Researcher: The target, a cupin type-2 domain-containing protein, offers strands and loops where hydrophobic side chains lie among charged ones. How can a nanobody cover the greasy parts without leaving polar groups stripped of water and unpaired?

The target sequence is: MDKGFSKDLSELMQFPTEGIFSTVLAKDEGYNYTLMCLAAGTNIDEHTSTKTGVVQVLKGKGIFRLFDKDIEMKEGTFIFMPANAPHSLHADEDLAILLCLTK

The starting nanobody is: EVQLVESGGGLVQPGGSLRLSCAASGRTLSTDAMAWYRQAPGKGRELVAGIISAKFLLYADSVKGRFTISRDNAKNTLYLQMNSLRPEDTAVYYCAAAAPGKDPGFGLDESDYDYWGQGTLVTVSS

Folding the sequences together gives this model.
């Protein structure tokens, strides 16, 4: 039986010297919640997902491109991306996001 | 044709260590997404760790800090270093790889991986 859990995400954050260090927090058939920590200067190239997504910025700054629109990422920025929406992102500084994918 | 063969499983006491290897043949996989999954008896397969791209690493929270995924491009081999093993780590461990040129996105779904090994059993028991 899954009893749930709690985590302090600020204590889980680990930034690599370069690239991305991600931690899957919870996953089931219908959802995936992942903490992503991107080193400053990191890019995720444009792609799509068949799942609906939420990106919640926890720390840092960057630019999230959703379709043809650039969205400033800063602490507290909430981004909803529909399924199949083209998106990319660039970390201007060490950037931590909570990524929530749902079917 | 890609073939993935896992090795390094076995019986180990809690607190012990093992290193799993996944030898890839049929082509070079140095740029493709690869991952380790595991399946405990009576449960579904779950992601353990992944290398989604050269600098994009992914871990399940339950193994973070204890397990380290790495790849040796010269040997075309994926590794999983497992330290501080616990009884709940008991499972068959599978190596998986995405097809060449496939965009794995975040690498979070089993469907992102097209090639799978036969698995290697890890048993953690006192």
């Amino acid at each position: 039986m899954d009893k749930g859990f709690s985590k302090d995400l600020s204590e889980l954050m680990q930034f690599p010297t370069e690239g991305i260090f991600s931690t899957v927090l919870a996953k089931d058939e219908g959802y995936n919640y992942t903490l992503m920590c991107l080193a400053a200067g990191t890019n995720i190239d444009e792609h799509t997902s068949t799942k609906t997504g939420v990106v919640q910025v926890l720390k840092g700054k960057g630019i999230f491109r959703l379709f043809d629109k650039d969205i400033e990422m800063k602490e507290g920025t909430f981004i909803f991306m529909p399924a199949n929406a083209p998106h990319s992102l660039h970390a201007d500084e060490d950037l931590a996001i909570l990524l929530c994918l749902t079917k | 044709e890609v073939q993935l063969v896992e090795s390094g499983g076995g019986l180990v006491q809690p607190g012990g260590s093992l290193r799993l290897s996944c030898a890839a043949s049929g082509r070079t996989l140095s740029t493709d997404a690869m991952a380790w999954y595991r399946q405990a008896p009576g449960k579904g397969r779950e992601l353990v760790a992944g290398i989604i791209s050269a600098k994009f690493l992914l871990y399940a929270d339950s193994v973070k800090g204890r397990f380290t995924i790495s790849r040796d491009n010269a040997k075309n081999t994926l590794y999983l270093q497992m330290n501080s093993l616990r009884p709940e780590d008991t499972a068959v461990y599978y190596c998986a790889a995405a097809a060449p040129g496939k965009d794995p996105g975040f690498g979070l779904d089993e469907s992102d991986y097209d090639y799978w090994g036969q698995g290697t059993l890890v048993t953690v028991s006192s």

Modeller: We can compare each variant with the current lead, the best design so far. All structures and binding effects here are computed predictions, and experiments might show otherwise. Numbering runs sequentially along each chain, without an antibody scheme.

Researcher: What does Y59V do in the binder's CDR2?

Modeller: It is predicted to be helpful and is carried forward. Like tyrosine, valine rests against target Phe21 and makes backbone hydrogen bonds with Ser22 and Val24. Binder Lys64 loses touch with target Gln14, so the contacts don't explain the gain.

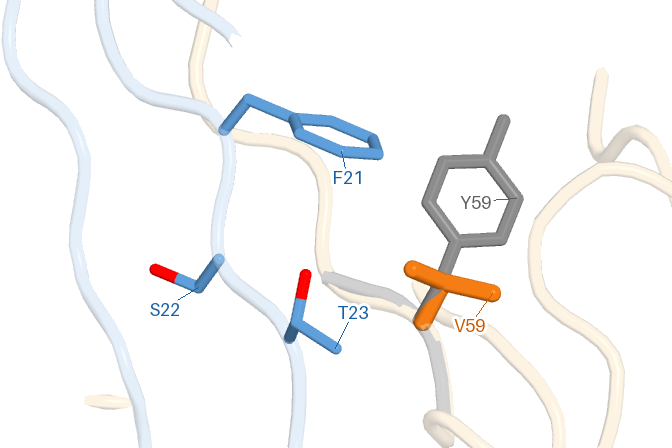
Y59V beside target Phe21, Ser22 and Thr23, with the old side chain gray, the new one orange and target residues blue. Throughout, dashed lines are the polar contacts of just the one model drawn; the text goes by what most predictions agree on, which may be fewer bonds.

Researcher: And F56L, in the same loop?

Modeller: The calculation strongly disfavors it. Phenylalanine lies against target Ile20 and Met36, whereas leucine reaches only Ile20, and binder Lys55 loses its salt bridge to target Glu18. The smaller side chain probably covers this hydrophobic patch less well.

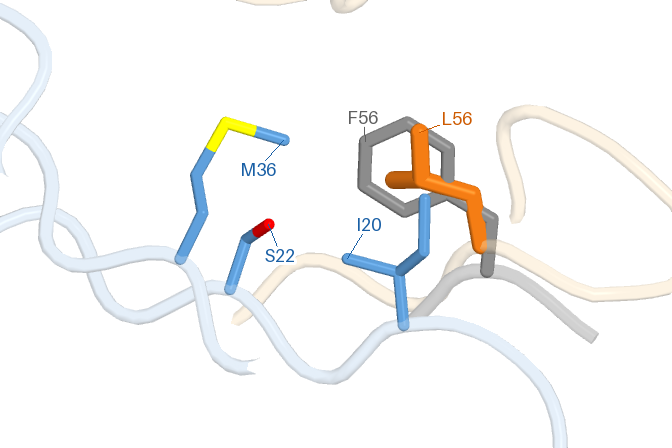
F56L with target Ile20, Ser22 and Met36.

Researcher: What about F106E in CDR3?

Modeller: That is a far poorer predicted binder. Phe106 nestles among target Met36, His47 and Leu99, while the glutamate variant cannot be placed reliably. Burying a charge in these largely nonpolar surroundings is presumably costly.

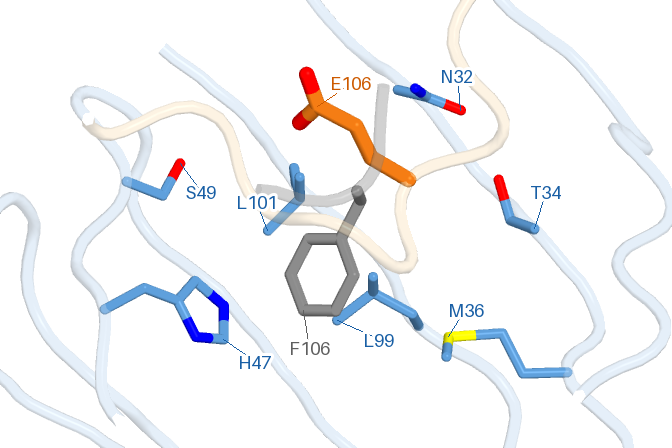
F106E with target residues including Met36, His47 and Leu99.

Researcher: How does F56D+D103Y fare, changing both loops?

Modeller: The predicted effect is strongly negative. Asp56 gives up target Ile20 and Met36 and only grazes Thr42 and Asn43, although Tyr103 settles against target His47. The binder shifts, and its Lys55 lets go of target Glu18 and Ile20. Losing the ring at 56 may be responsible, but this round cannot separate the replacements.

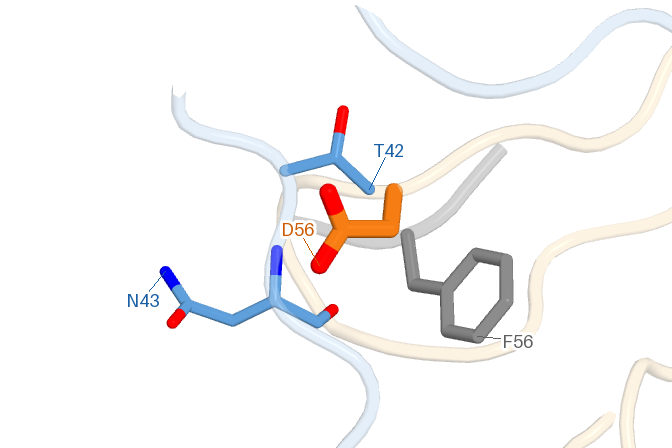
F56D near target Thr42 and Asn43, with the old binder laid onto the new pose.

Researcher: What happens with L108W in CDR3?

Modeller: It is predicted to be harmless but no improvement, so leucine stays. Leucine leans on target Asn32, while tryptophan merely brushes Lys27 and Asn32. Binder Phe106 gains contact with target Phe64, Met81 and His87, without evident net benefit.

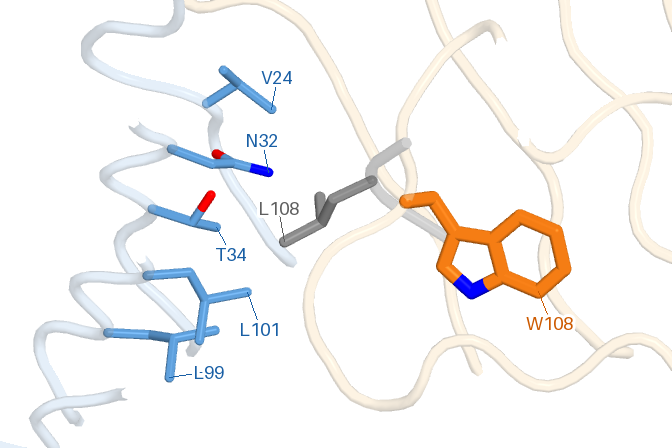
L108W with target residues including Asn32, Thr34 and Leu101.

Researcher: And V59K+D109W, in CDR2 and CDR3?

Modeller: The pair is predicted to be harmful. Lys59 keeps the backbone bonds but leaves target Phe21, as does binder Lys64, which also loses hydrogen bonds. Trp109 trades a salt bridge with target Lys51 for packing against Tyr31, Asn32, Lys51 and Leu101. Either replacement could account for the decline.

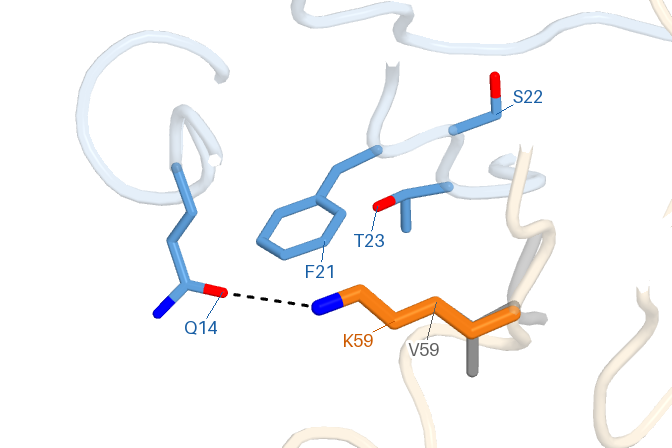
V59K with target Gln14, Phe21, Ser22 and Thr23.

Researcher: What does K55P do in CDR2?

Modeller: It gives a much poorer predicted binder. Lysine has a salt bridge to target Glu18 and a backbone hydrogen bond with Ile20; proline makes no lasting contact. The pose moves, and binder Leu57 loses its backbone bond with target Ser22. Proline's rigid backbone, lacking an amide hydrogen, may disrupt strand pairing here.

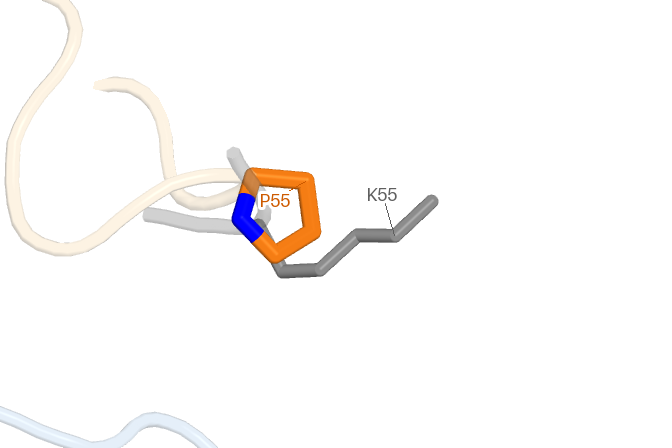
K55P, with the old binder laid onto the new pose and no target residue near enough to draw.

Researcher: How about K55V+D103Y?

Modeller: This is strongly disfavored by the calculation. Val55 keeps the backbone bond with target Ile20 and touches Gly19, but the Glu18 salt bridge disappears. Tyr103 again meets target His47. The charge pair plausibly matters in this pose, though tyrosine may share the blame.

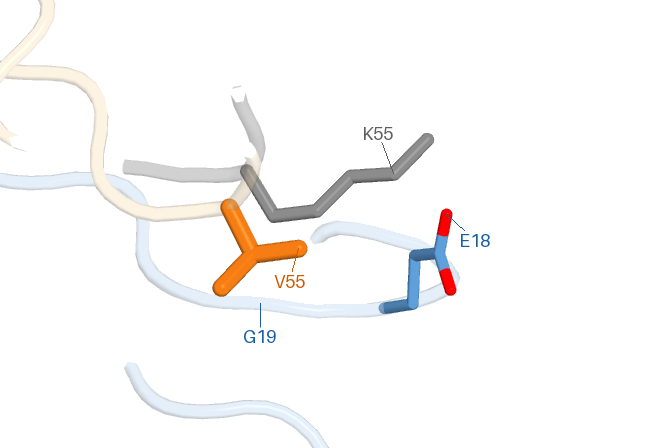
K55V beside target Glu18 and Gly19.

Researcher: What of L58N+V59Y, neighbors in CDR2?

Modeller: Their predicted effect is negative, so the current lead still carries only Y59V. Asn58 adds a hydrogen bond to target Ser22 but loses leucine's hydrophobic contact with Val24. Tyr59 keeps valine's contacts, yet reverses an earlier gain, so asparagine's own effect is uncertain.

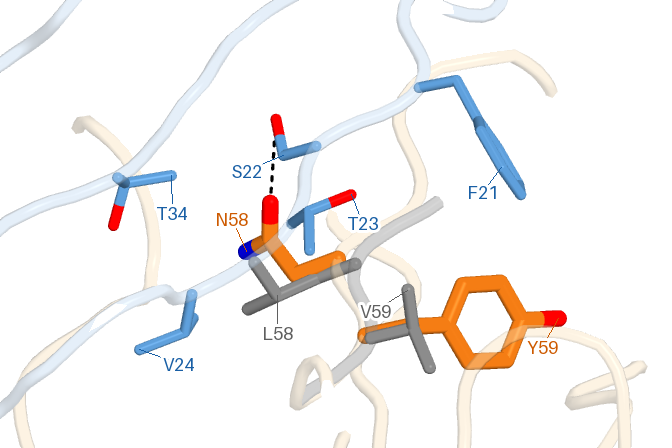
L58N+V59Y with target residues including Phe21, Ser22 and Val24.

Researcher: And L57P, also in CDR2?

Modeller: It is a better predicted binder and becomes the current lead. Leucine touches target Phe21 and pairs with the backbone of Ile20 and Ser22. Proline keeps a backbone bond with Ile20, which its carbonyl can accept, and lies against target Glu18 and Gly19. The pose shifts: binder Lys55 releases target Glu18 and Ile20, while binder Ser53 bonds to the backbone of target Asn43 and Asp45. Proline may stabilize a different arrangement that can do without that salt bridge.

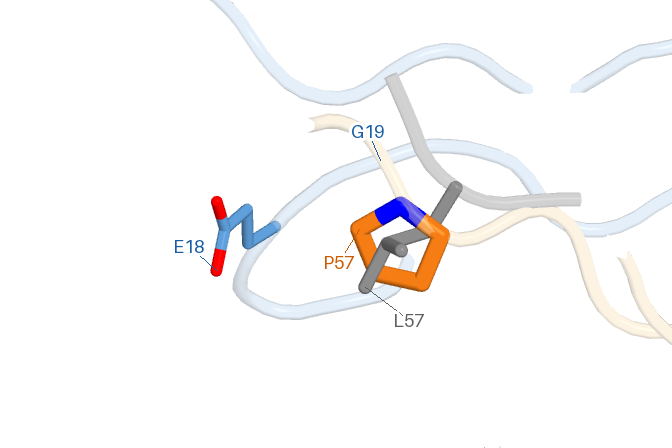
L57P near target Glu18 and Gly19, with the old binder laid onto the new pose.

Researcher: What does F56W do in that arrangement?

Modeller: The calculation favors it, and it is kept. Phe56 now lies over target Gly19, Gly41, Thr42 and Asn43. Tryptophan covers the same residues and adds hydrogen bonds to Asn43's backbone and side chain. Glycines leave the backbone accessible, which probably suits a broad ring bearing a hydrogen bond donor.

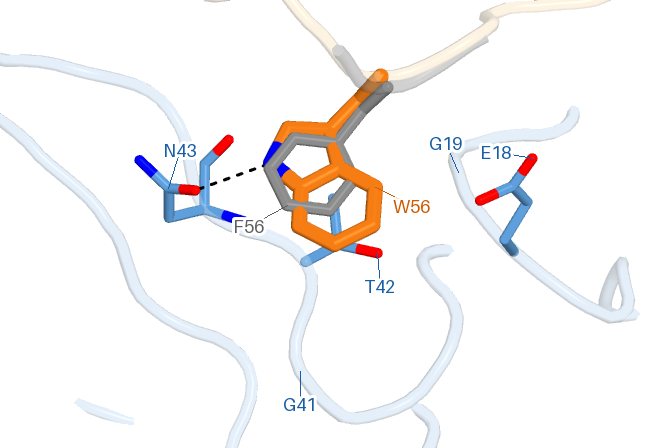
F56W with target Glu18, Gly19, Gly41, Thr42 and Asn43.

Researcher: And W56Q?

Modeller: It is predicted to be very harmful. Glutamine still bonds to the backbone of target Asn43, but loses the side-chain bond and uncovers Gly19 and Gly41. Hydrogen bonding alone apparently cannot replace the aromatic surface.

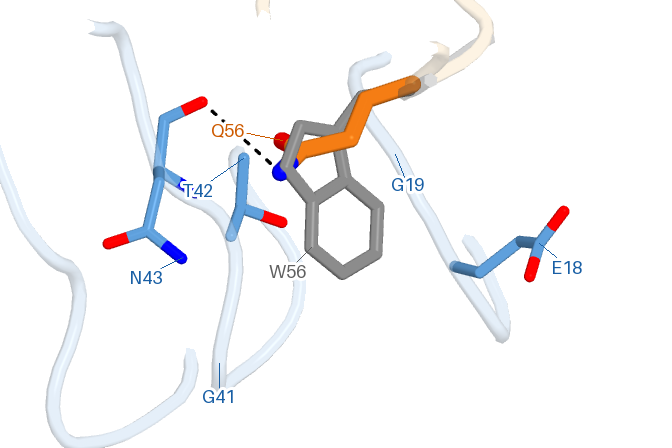
W56Q with target Glu18, Gly19, Gly41, Thr42 and Asn43.

Researcher: How does L58F fare?

Modeller: Its predicted effect is strongly negative. Leucine fits against target Ile20 and Ser22, whereas phenylalanine retains only Ile20, and binder Trp56 loses its bond to target Asn43's side chain. The ring may be too bulky for this spot.

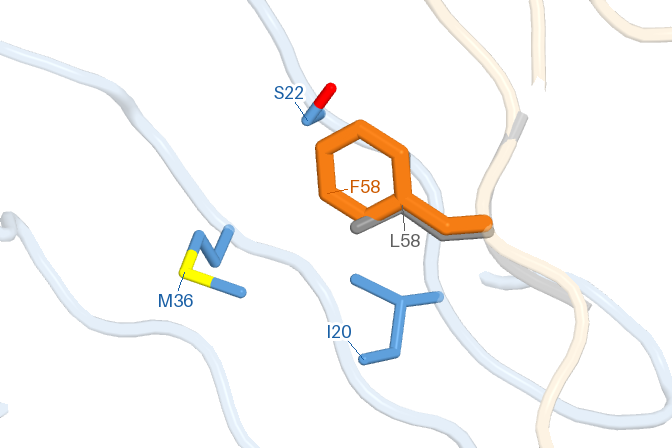
L58F with target Ile20, Ser22 and Met36.

Researcher: What about D103Y by itself?

Modeller: That is a poorer predicted binder, so aspartate stays. Asp103 rests on target His47, close to the like charge of target Asp45. Tyrosine removes that repulsion but only skims target Glu46, His47 and Thr48, so the lost packing may outweigh the relief.

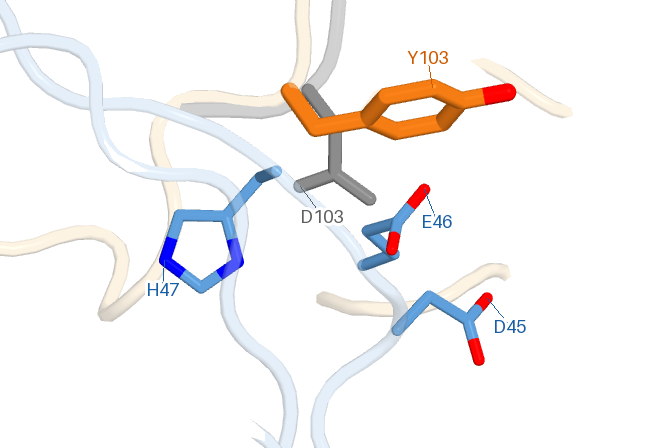
D103Y beside target Asp45, Glu46 and His47.

Researcher: And V59Y+L108V?

Modeller: Together they are predicted to be helpful, and both are carried forward. Tyr59, like valine in this pose, touches target Phe21 and pairs with the backbone of Ile20 and Ser22. Val108 keeps target Met36, leaves Thr34 and gains a backbone hydrogen bond to Asn32. Binder Arg45, in the framework, gains one to target Lys27, and binder Phe106 regains target His47. A smaller residue at 108 might let CDR3 settle closer, but neither replacement is isolated in this pose.

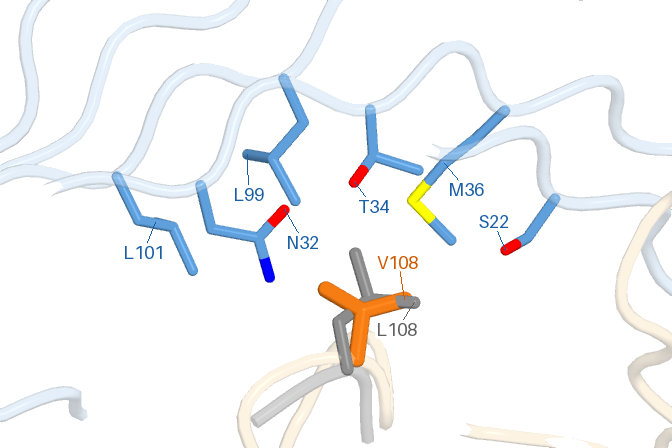
L108V with target residues including Asn32, Thr34 and Met36.

Researcher: What does W56L+F106P do?

Modeller: The calculation strongly disfavors it. Leu56 keeps target Gly19 and Thr42 but loses Glu18, Gly41 and the hydrogen bonds to Asn43. Pro106 retains target Met36, Ile44 and His47 without reaching Leu89 or Leu99, and binder Val108 loses target Met36. Both replacements remove aromatic surface, and either could be costly.

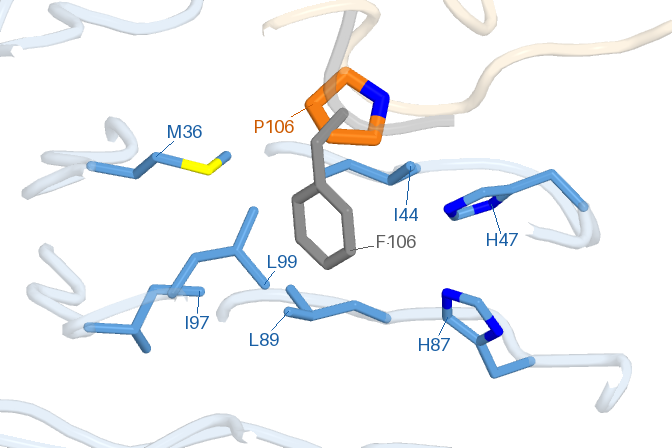
F106P with target residues including Met36, His47, Leu89 and Leu99.

Researcher: Which design comes out best overall?

Modeller: The one carrying F56W+L57P+L108V, with position 59 back at tyrosine. It is a far better predicted binder than the start, and its interface is modelled with confidence.

Its sequence is: EVQLVESGGGLVQPGGSLRLSCAASGRTLSTDAMAWYRQAPGKGRELVAGIISAKWPLYADSVKGRFTISRDNAKNTLYLQMNSLRPEDTAVYYCAAAAPGKDPGFGVDESDYDYWGQGTLVTVSS

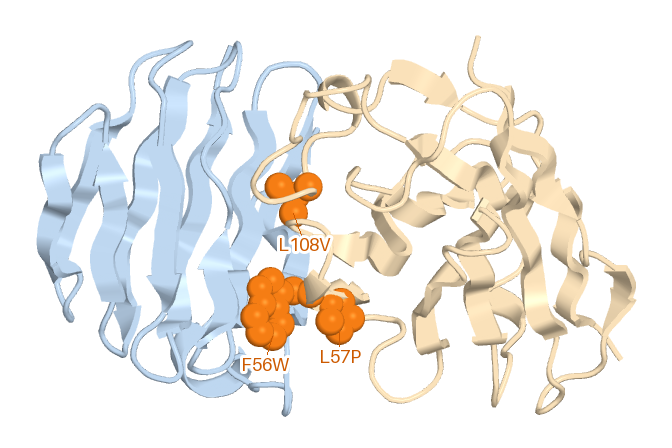
The whole final complex, with the target pale blue, the binder pale orange and the side chains of F56W+L57P+L108V as orange spheres.

Researcher: So what does this target want from a binder?

Modeller: The predictions favor backbone pairing with the target strand from Ile20 to Ser22, supplied by binder Pro57, Tyr59 and Asp61. Alongside it, they favor leucine at binder 58 and a side chain at 59 that covers target Phe21, as valine and tyrosine both do.

They also favor aromatic anchors: tryptophan at binder 56, spanning target Gly19 and Gly41 and bonding to Asn43, and phenylalanine at binder 106, among target Met36, Ile44, His47, Leu89 and Leu99. Around these, the best design has a compact Val108, Asp103 against target His47 and Asp109 paired with target Lys51.

The calculations argue against smaller, nonaromatic residues at binder 56, a negative charge at 106, phenylalanine at 58 and tyrosine at 103. Proline depends on position, being favored at 57 and strongly disfavored at 55, and once the pose shifts, each position needs judging against its new neighbors.